The starting design is a nanobody that sits against the strands and neighbouring loops of a DUF2185 domain-containing protein from Cyanophyceae. Nothing here has been measured: every structure and every effect on binding is a model's prediction.

Target: MSDWLFDDPPNVAVITTLQVIEGKPILYVSHDEEDGVWQFHTNETFRDSDAKVVSLRRIVELDPSVTQLANLPLGWIAVRSGLGEIWQTFKRSK

Starting nanobody: QVQLVESGGGMVQPGGSLRLSCAASGFTVSKREMSWVRRAPGKGPEWVSTITRHGDLTSYADSVKGRFTISRDNAKNTLYLQMNSLKPEDTALYYCATLTRSGRRAFFHWGQGTQVTVSS

Co-folded model of the target and the binder:
Amino acid sequence: MSDWLFDDPPNVAVITTLQVIEGKPILYVSHDEEDGVWQFHTNETFRDSDAKVVSLRRIVELDPSVTQLANLPLGWIAVRSGLGEIWQTFKRSK
Amino acid sequence: QVQLVESGGGMVQPGGSLRLSCAASGFTVSKREMSWVRRAPGKGPEWVSTITRHGDLTSYADSVKGRFTISRDNAKNTLYLQMNSLKPEDTALYYCATLTRSGRRAFFHWGQGTQVTVSS
Repeated sequence: MSDWLFDDPPNVAVITTLQVIEGKPILYVSHDEEDGVWQFHTNETFRDSDAKVVSLRRIVELDPSVTQLANLPLGWIAVRSGLGEIWQTFKRSK
Repeated sequence: QVQLVESGGGMVQPGGSLRLSCAASGFTVSKREMSWVRRAPGKGPEWVSTITRHGDLTSYADSVKGRFTISRDNAKNTLYLQMNSLKPEDTALYYCATLTRSGRRAFFHWGQGTQVTVSS
């Protein structure tokens, strides 16, 4: 039925920020090797209190373009300069 | 240093109830949004519920909505999860969690977890 593109289930816990929840564009995505967790950020500075835990499904509902990154490997980061721009991916340095 | 200690797990039959507790230290819990996450064997962490720092807003995963209630007691620096109408698919290690920023990323702080097992 659904075309869920991530290997992670829709209810997996992911990290985002208040700014993303409030409608700012997702510009920085990481798929962290340390704990396997996905993070979705505006690429702006944020405070501890701005960090939020949500489901991966909620992120996809907010910005379906993150599904382009469904195969981003553990330890990799994706960035873009603005909404609608091409994601550039690279492996996080040690 | 942030420390979180979960308790209240156990073995229960389907339809039963459990109340989980999370004792926090090393930070002011009243200034933090707090969450419950759970991990079934061989799976990544599943988001369960979140409560704002004042307790004025709560949210739940669809799979637990109507059955689980998150709450907090800021005077005791404690987070709770009331779990009713438990199902076998609720079987998991349950963690309370908060986030701390490091650079451009945030990281979970959670404790050792408390095991909930729902089986007949």

Numbering runs sequentially along each chain, without an antibody scheme. The nanobody's framework residues P45 and W47 form backbone hydrogen bonds with the target's A13 and N11. From CDR3, L99 and F108 cover a nonpolar patch around the target's I15 and V53, while R101, R104 and R105 reach the surrounding surface. Residues below belong to the nanobody unless assigned to the target.

The first mutant combines R32Y, L99G and R105L. R32 grazes target D48, L99 lies against target I15, A51, K52 and V53, and R105 forms salt bridges with target D32 and E34. Predicted affinity decreases. Y32 gains a hydrogen bond to target D48 and L105 meets target Y28, but these probably cannot repay the lost salt bridges and leucine packing.

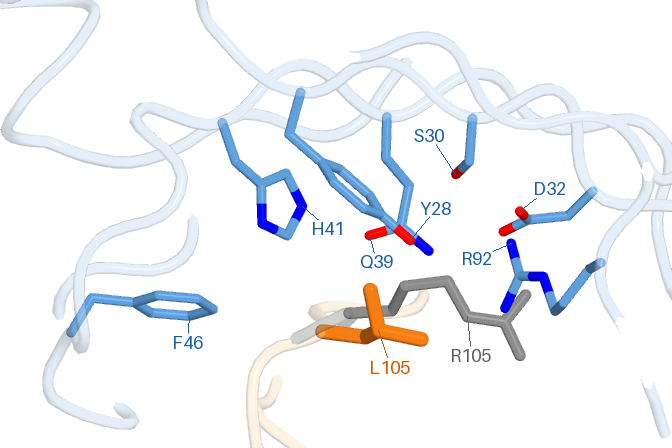
R105L near target Y28, D32 and Q39, with the old side chain gray, the new one orange and target residues blue. Here and below, any dashes link polar atoms that lie close in one sampled model; some don't hold up in repeat predictions, and the text doesn't count them.

Next come E33R, L99G and R101S. E33 pairs with target K52, L99 covers the nonpolar patch, and R101 rests on target F46 and hydrogen-bonds to its backbone. This mutant is predicted to bind far more weakly. Serine keeps those contacts, so the likelier culprits are the gap left by glycine and the positive R33 beside target K52.

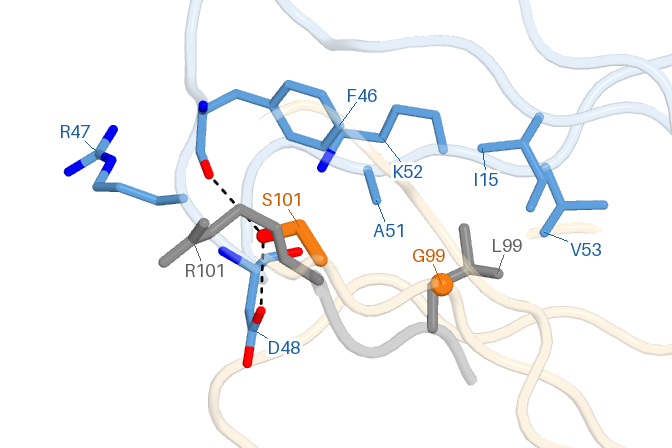
R101S and L99G among target I15, F46, D48 and V53.

T100S, R101Y, R105G and F108M all alter CDR3. T100 brushes target D48, the arginines hold target F46 and the acidic pair, and F108 contacts target I15, V37 and V53. The combination comes out far behind in the prediction. It has no reliable pose, so contacts cannot explain the loss.

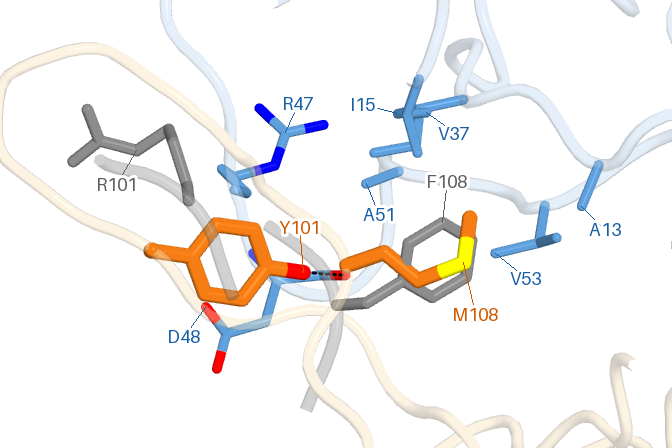
F108M and R101Y with target I15, V37, D48 and V53.

V29F in CDR1 and D56G in CDR2 replace residues with no lasting target contact. Predicted affinity increases, and both edits carry forward. Neither new residue settles against the target, so any benefit may be indirect, perhaps through loop shape.

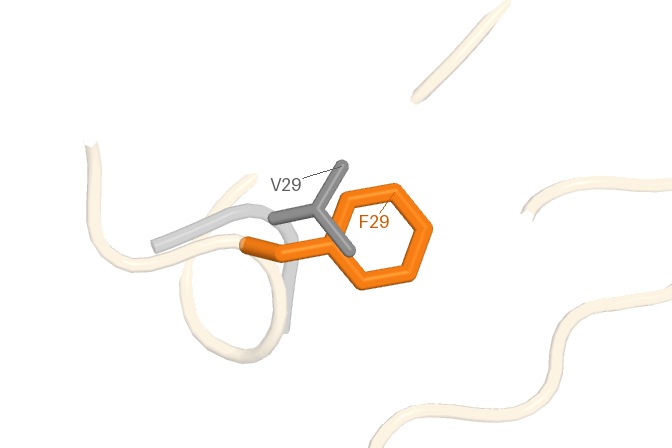
V29F, with no target residue close enough to draw.

T100S and F107R change residues that only skim target D48 and I15, respectively. The pair is expected to enhance affinity and joins the best design so far. S100 still skims, R107 finds no steady partner, and R105 trades its salt bridge with target E34 for packing against target Y28. These shifts do not clearly explain the gain.

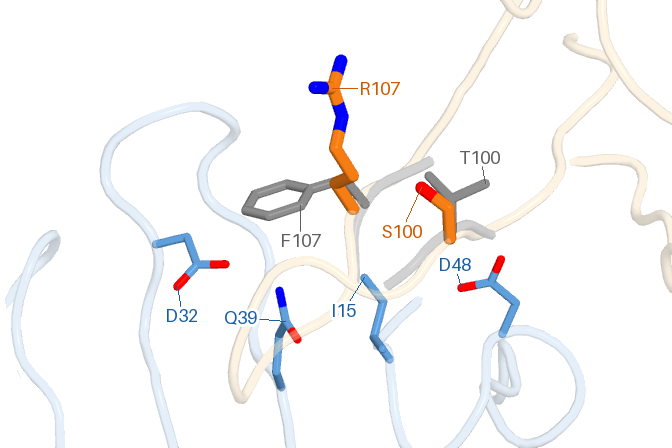
T100S and F107R near target I15, D32, Q39 and D48.

R101K and A106T replace two residues lying against target F46. Predicted affinity falls sharply. K101 moves onto target D48 and loses the arginine's hydrogen bonds, while T106 keeps its backbone bond to target Q39. Neither now packs against target F46, a plausible reason why keeping the positive charge is not enough.

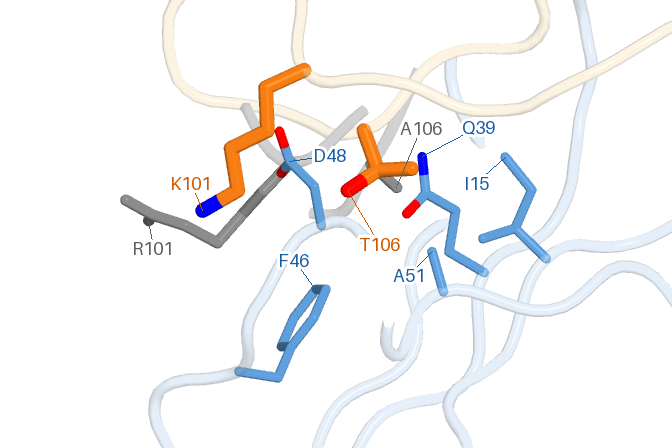
A106T and R101K around target Q39, F46 and D48.

Another mutant carries L99D, S100Q, R104K and R105A. L99 occupies the nonpolar patch, S100 is near target D48, both arginines touch target Y28, and R105 also pairs with target D32. Much weaker binding is predicted, with no dependable pose. Putting a charged aspartate on a nonpolar surface could be costly, as could removing the salt bridge.

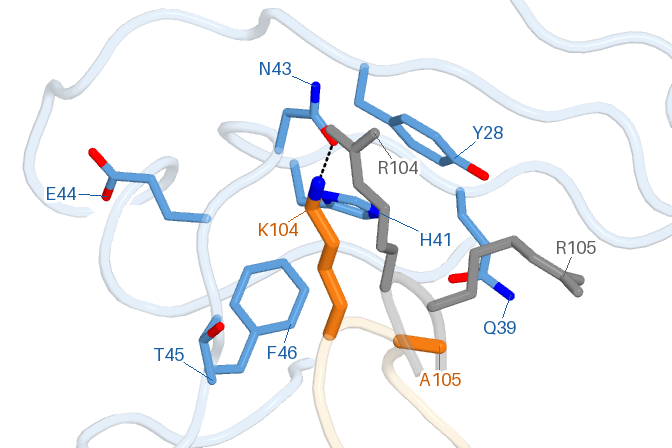
R105A and R104K near target Y28, Q39 and N43.

E33L, T52S, L57G and F108M span all three CDRs. E33 has its salt bridge to target K52, F108 sits on the nonpolar patch, and the other two lack steady contacts. This mutant comes out ahead in the prediction, and all four edits stay. L33 packs against target L18 and K52, M108 keeps target I15 and V53, and R32 gains a salt bridge to target D48. Broader nonpolar contact and the new charge pair may outweigh the old one, though no edit is tested alone.

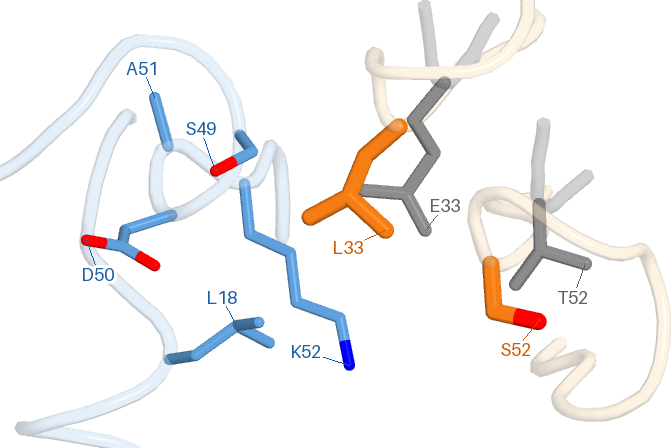
E33L and T52S beside target L18, S49 and K52.

R32G and R105N swap out the arginines paired with target D48 and D32, respectively. They are expected to reduce affinity greatly. G32 loses touch with the target and N105 retains only target Q39, suggesting that these acidic sites favor long, positive partners.

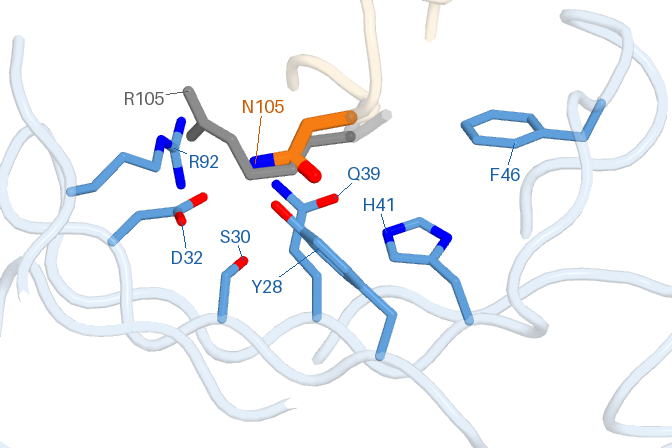
R105N among target Y28, D32, Q39 and R92.

G103W and M108W put tryptophans where glycine grazes target F46 and methionine meets target I15 and V53. The prediction puts this mutant far behind. Its placement is uncertain, so crowding by the large rings is only a guess.

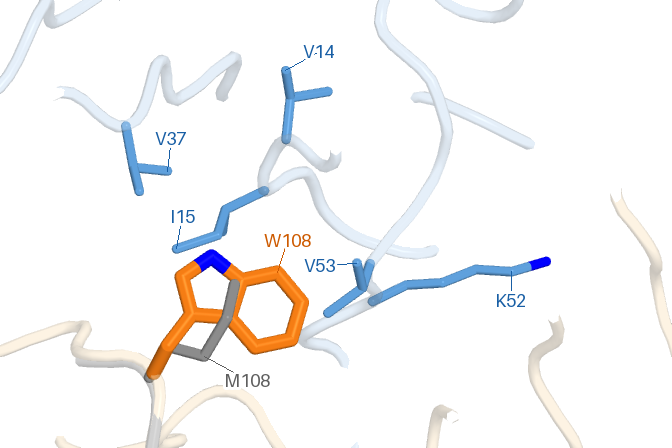
M108W, laid onto the earlier design's pose, near target I15, V37 and V53.

With R53S and S100K, the outgoing arginine touches target S49 near the positive target R47, and the serine brushes target D48. Predicted affinity is essentially unchanged, and neither edit is kept. S53 gives up both the contact and the possible repulsion, which may cancel, while K100 hardly engages the target.

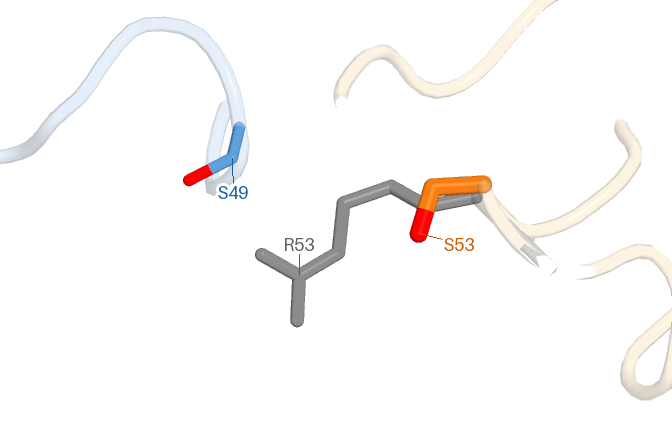
R53S beside target S49.

R32K and L99F change the partner of target D48 and the leucine on the nonpolar patch. Predicted affinity drops steeply, and no clear pose emerges. Phenylalanine may be too bulky here, although the lysine could share the blame.

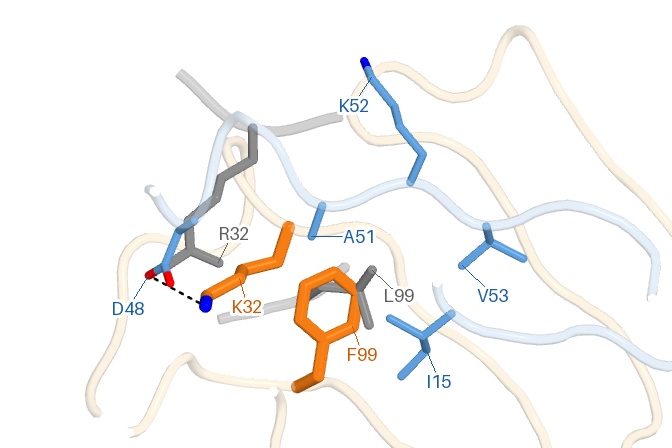
L99F and R32K with target I15, D48, K52 and V53.

L33F, L99Y and R105Q replace the leucines on target L18 and I15 and the arginine paired with target D32. This mutant is predicted to bind much more weakly. F33 loses target L18, Y99 leaves target I15 and V53 for backbone hydrogen bonds nearby, and Q105 bonds to target Y28. The new polar contacts seem a poor exchange for close packing and a salt bridge.

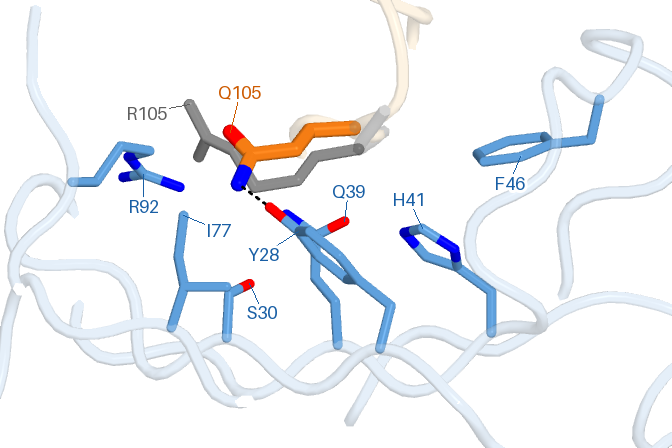
R105Q near target Y28, Q39 and R92.

R53H, R101W and R105N exchange arginines that contact target S49, F46 and D32, respectively. A large decrease in affinity is predicted. H53 has no steady contact, W101 packs broadly but drops the hydrogen bond to target F46, and N105 bonds to target R92 without a salt bridge. Extra surface apparently cannot replace those specific interactions.

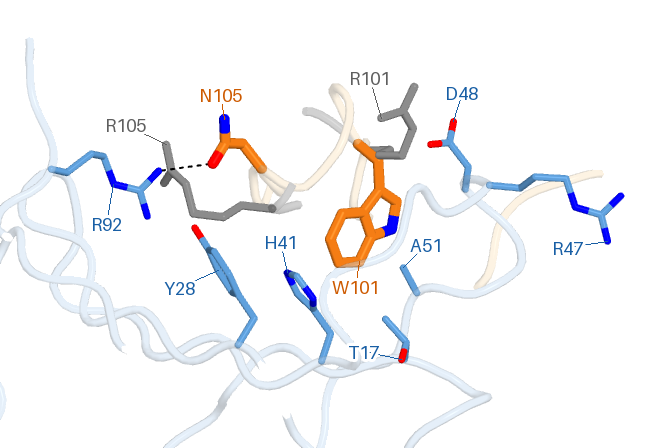
R101W and R105N among target T17, H41, D48 and R92.

In K31Q, L99I and R104G, the old residues graze target S49, cover the nonpolar patch and lean on target Y28, respectively. The prediction comes out about level, so the best design so far stands. I99 keeps the leucine's partners, probably because it is similarly sized and nonpolar. Q31 remains peripheral and G104 loses contact, while R105 switches from target D32 to target E34, joined by R107.

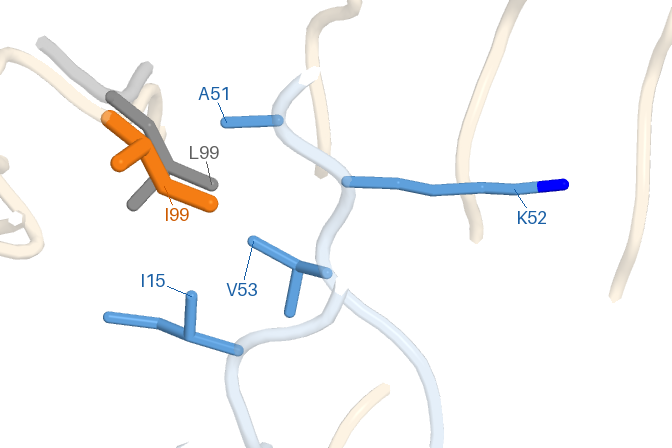
L99I against target I15, A51, K52 and V53.

K31D, H54N and S102T alter residues with little target contact, just a light touch between K31 and target S49. Tighter binding is predicted, and all three edits are kept. The new residues are no more engaged than the old, leaving the gain unexplained.

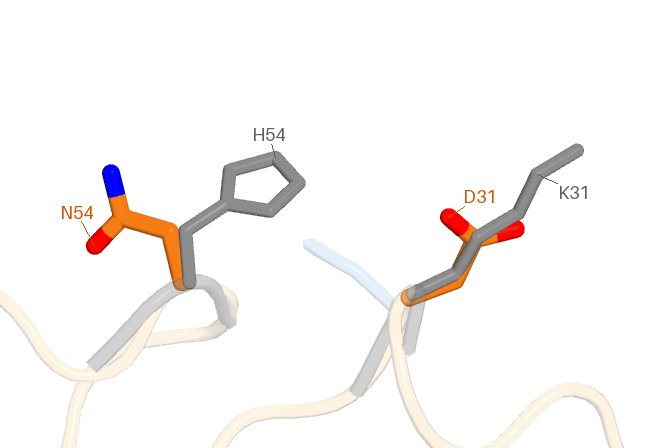
K31D and H54N, with no target residue near enough to show.

That mutant is the best overall and is predicted to bind far more tightly than the start. It carries V29F, K31D, E33L, T52S, H54N, D56G, L57G, T100S, S102T, F107R and F108M.

Final nanobody: QVQLVESGGGMVQPGGSLRLSCAASGFTFSDRLMSWVRRAPGKGPEWVSTISRNGGGTSYADSVKGRFTISRDNAKNTLYLQMNSLKPEDTALYYCATLSRTGRRARMHWGQGTQVTVSS

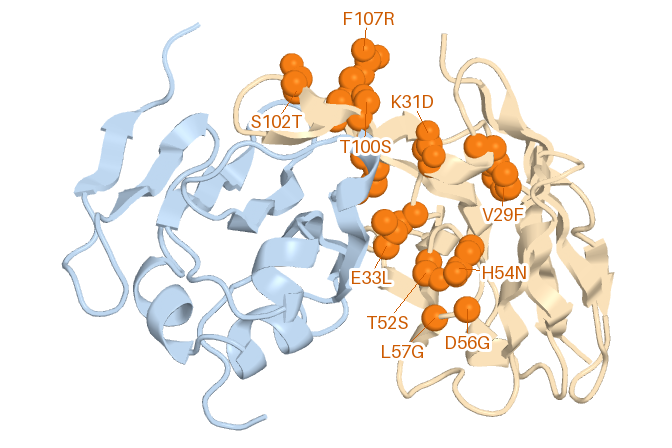
The final complex, with the target pale blue, the nanobody pale orange and side chains that differ from the start as orange spheres.

The predictions favor a binder that covers the target's nonpolar surface with medium-sized side chains: leucine or isoleucine at 99 and methionine or phenylalanine at 108 over target I15 and V53, plus leucine at 33 against target L18 and K52. Framework residues 45 to 47, never edited, hold target N11 and A13 through hydrogen bonds.

Around that core, they favor arginine at 32 for target D48, at 101 for target F46 and at 105 for target D32 or E34, with a small alanine at 106. The arginines at 53 and 104 appear more dispensable, and positions with little direct contact are worth varying.

They argue against glycine, charge or aromatic rings at 99, a positive residue at 33, tryptophan at 108, and replacing arginine at 32, 101 or 105. Because every mutant combines edits, each of these preferences remains an inference.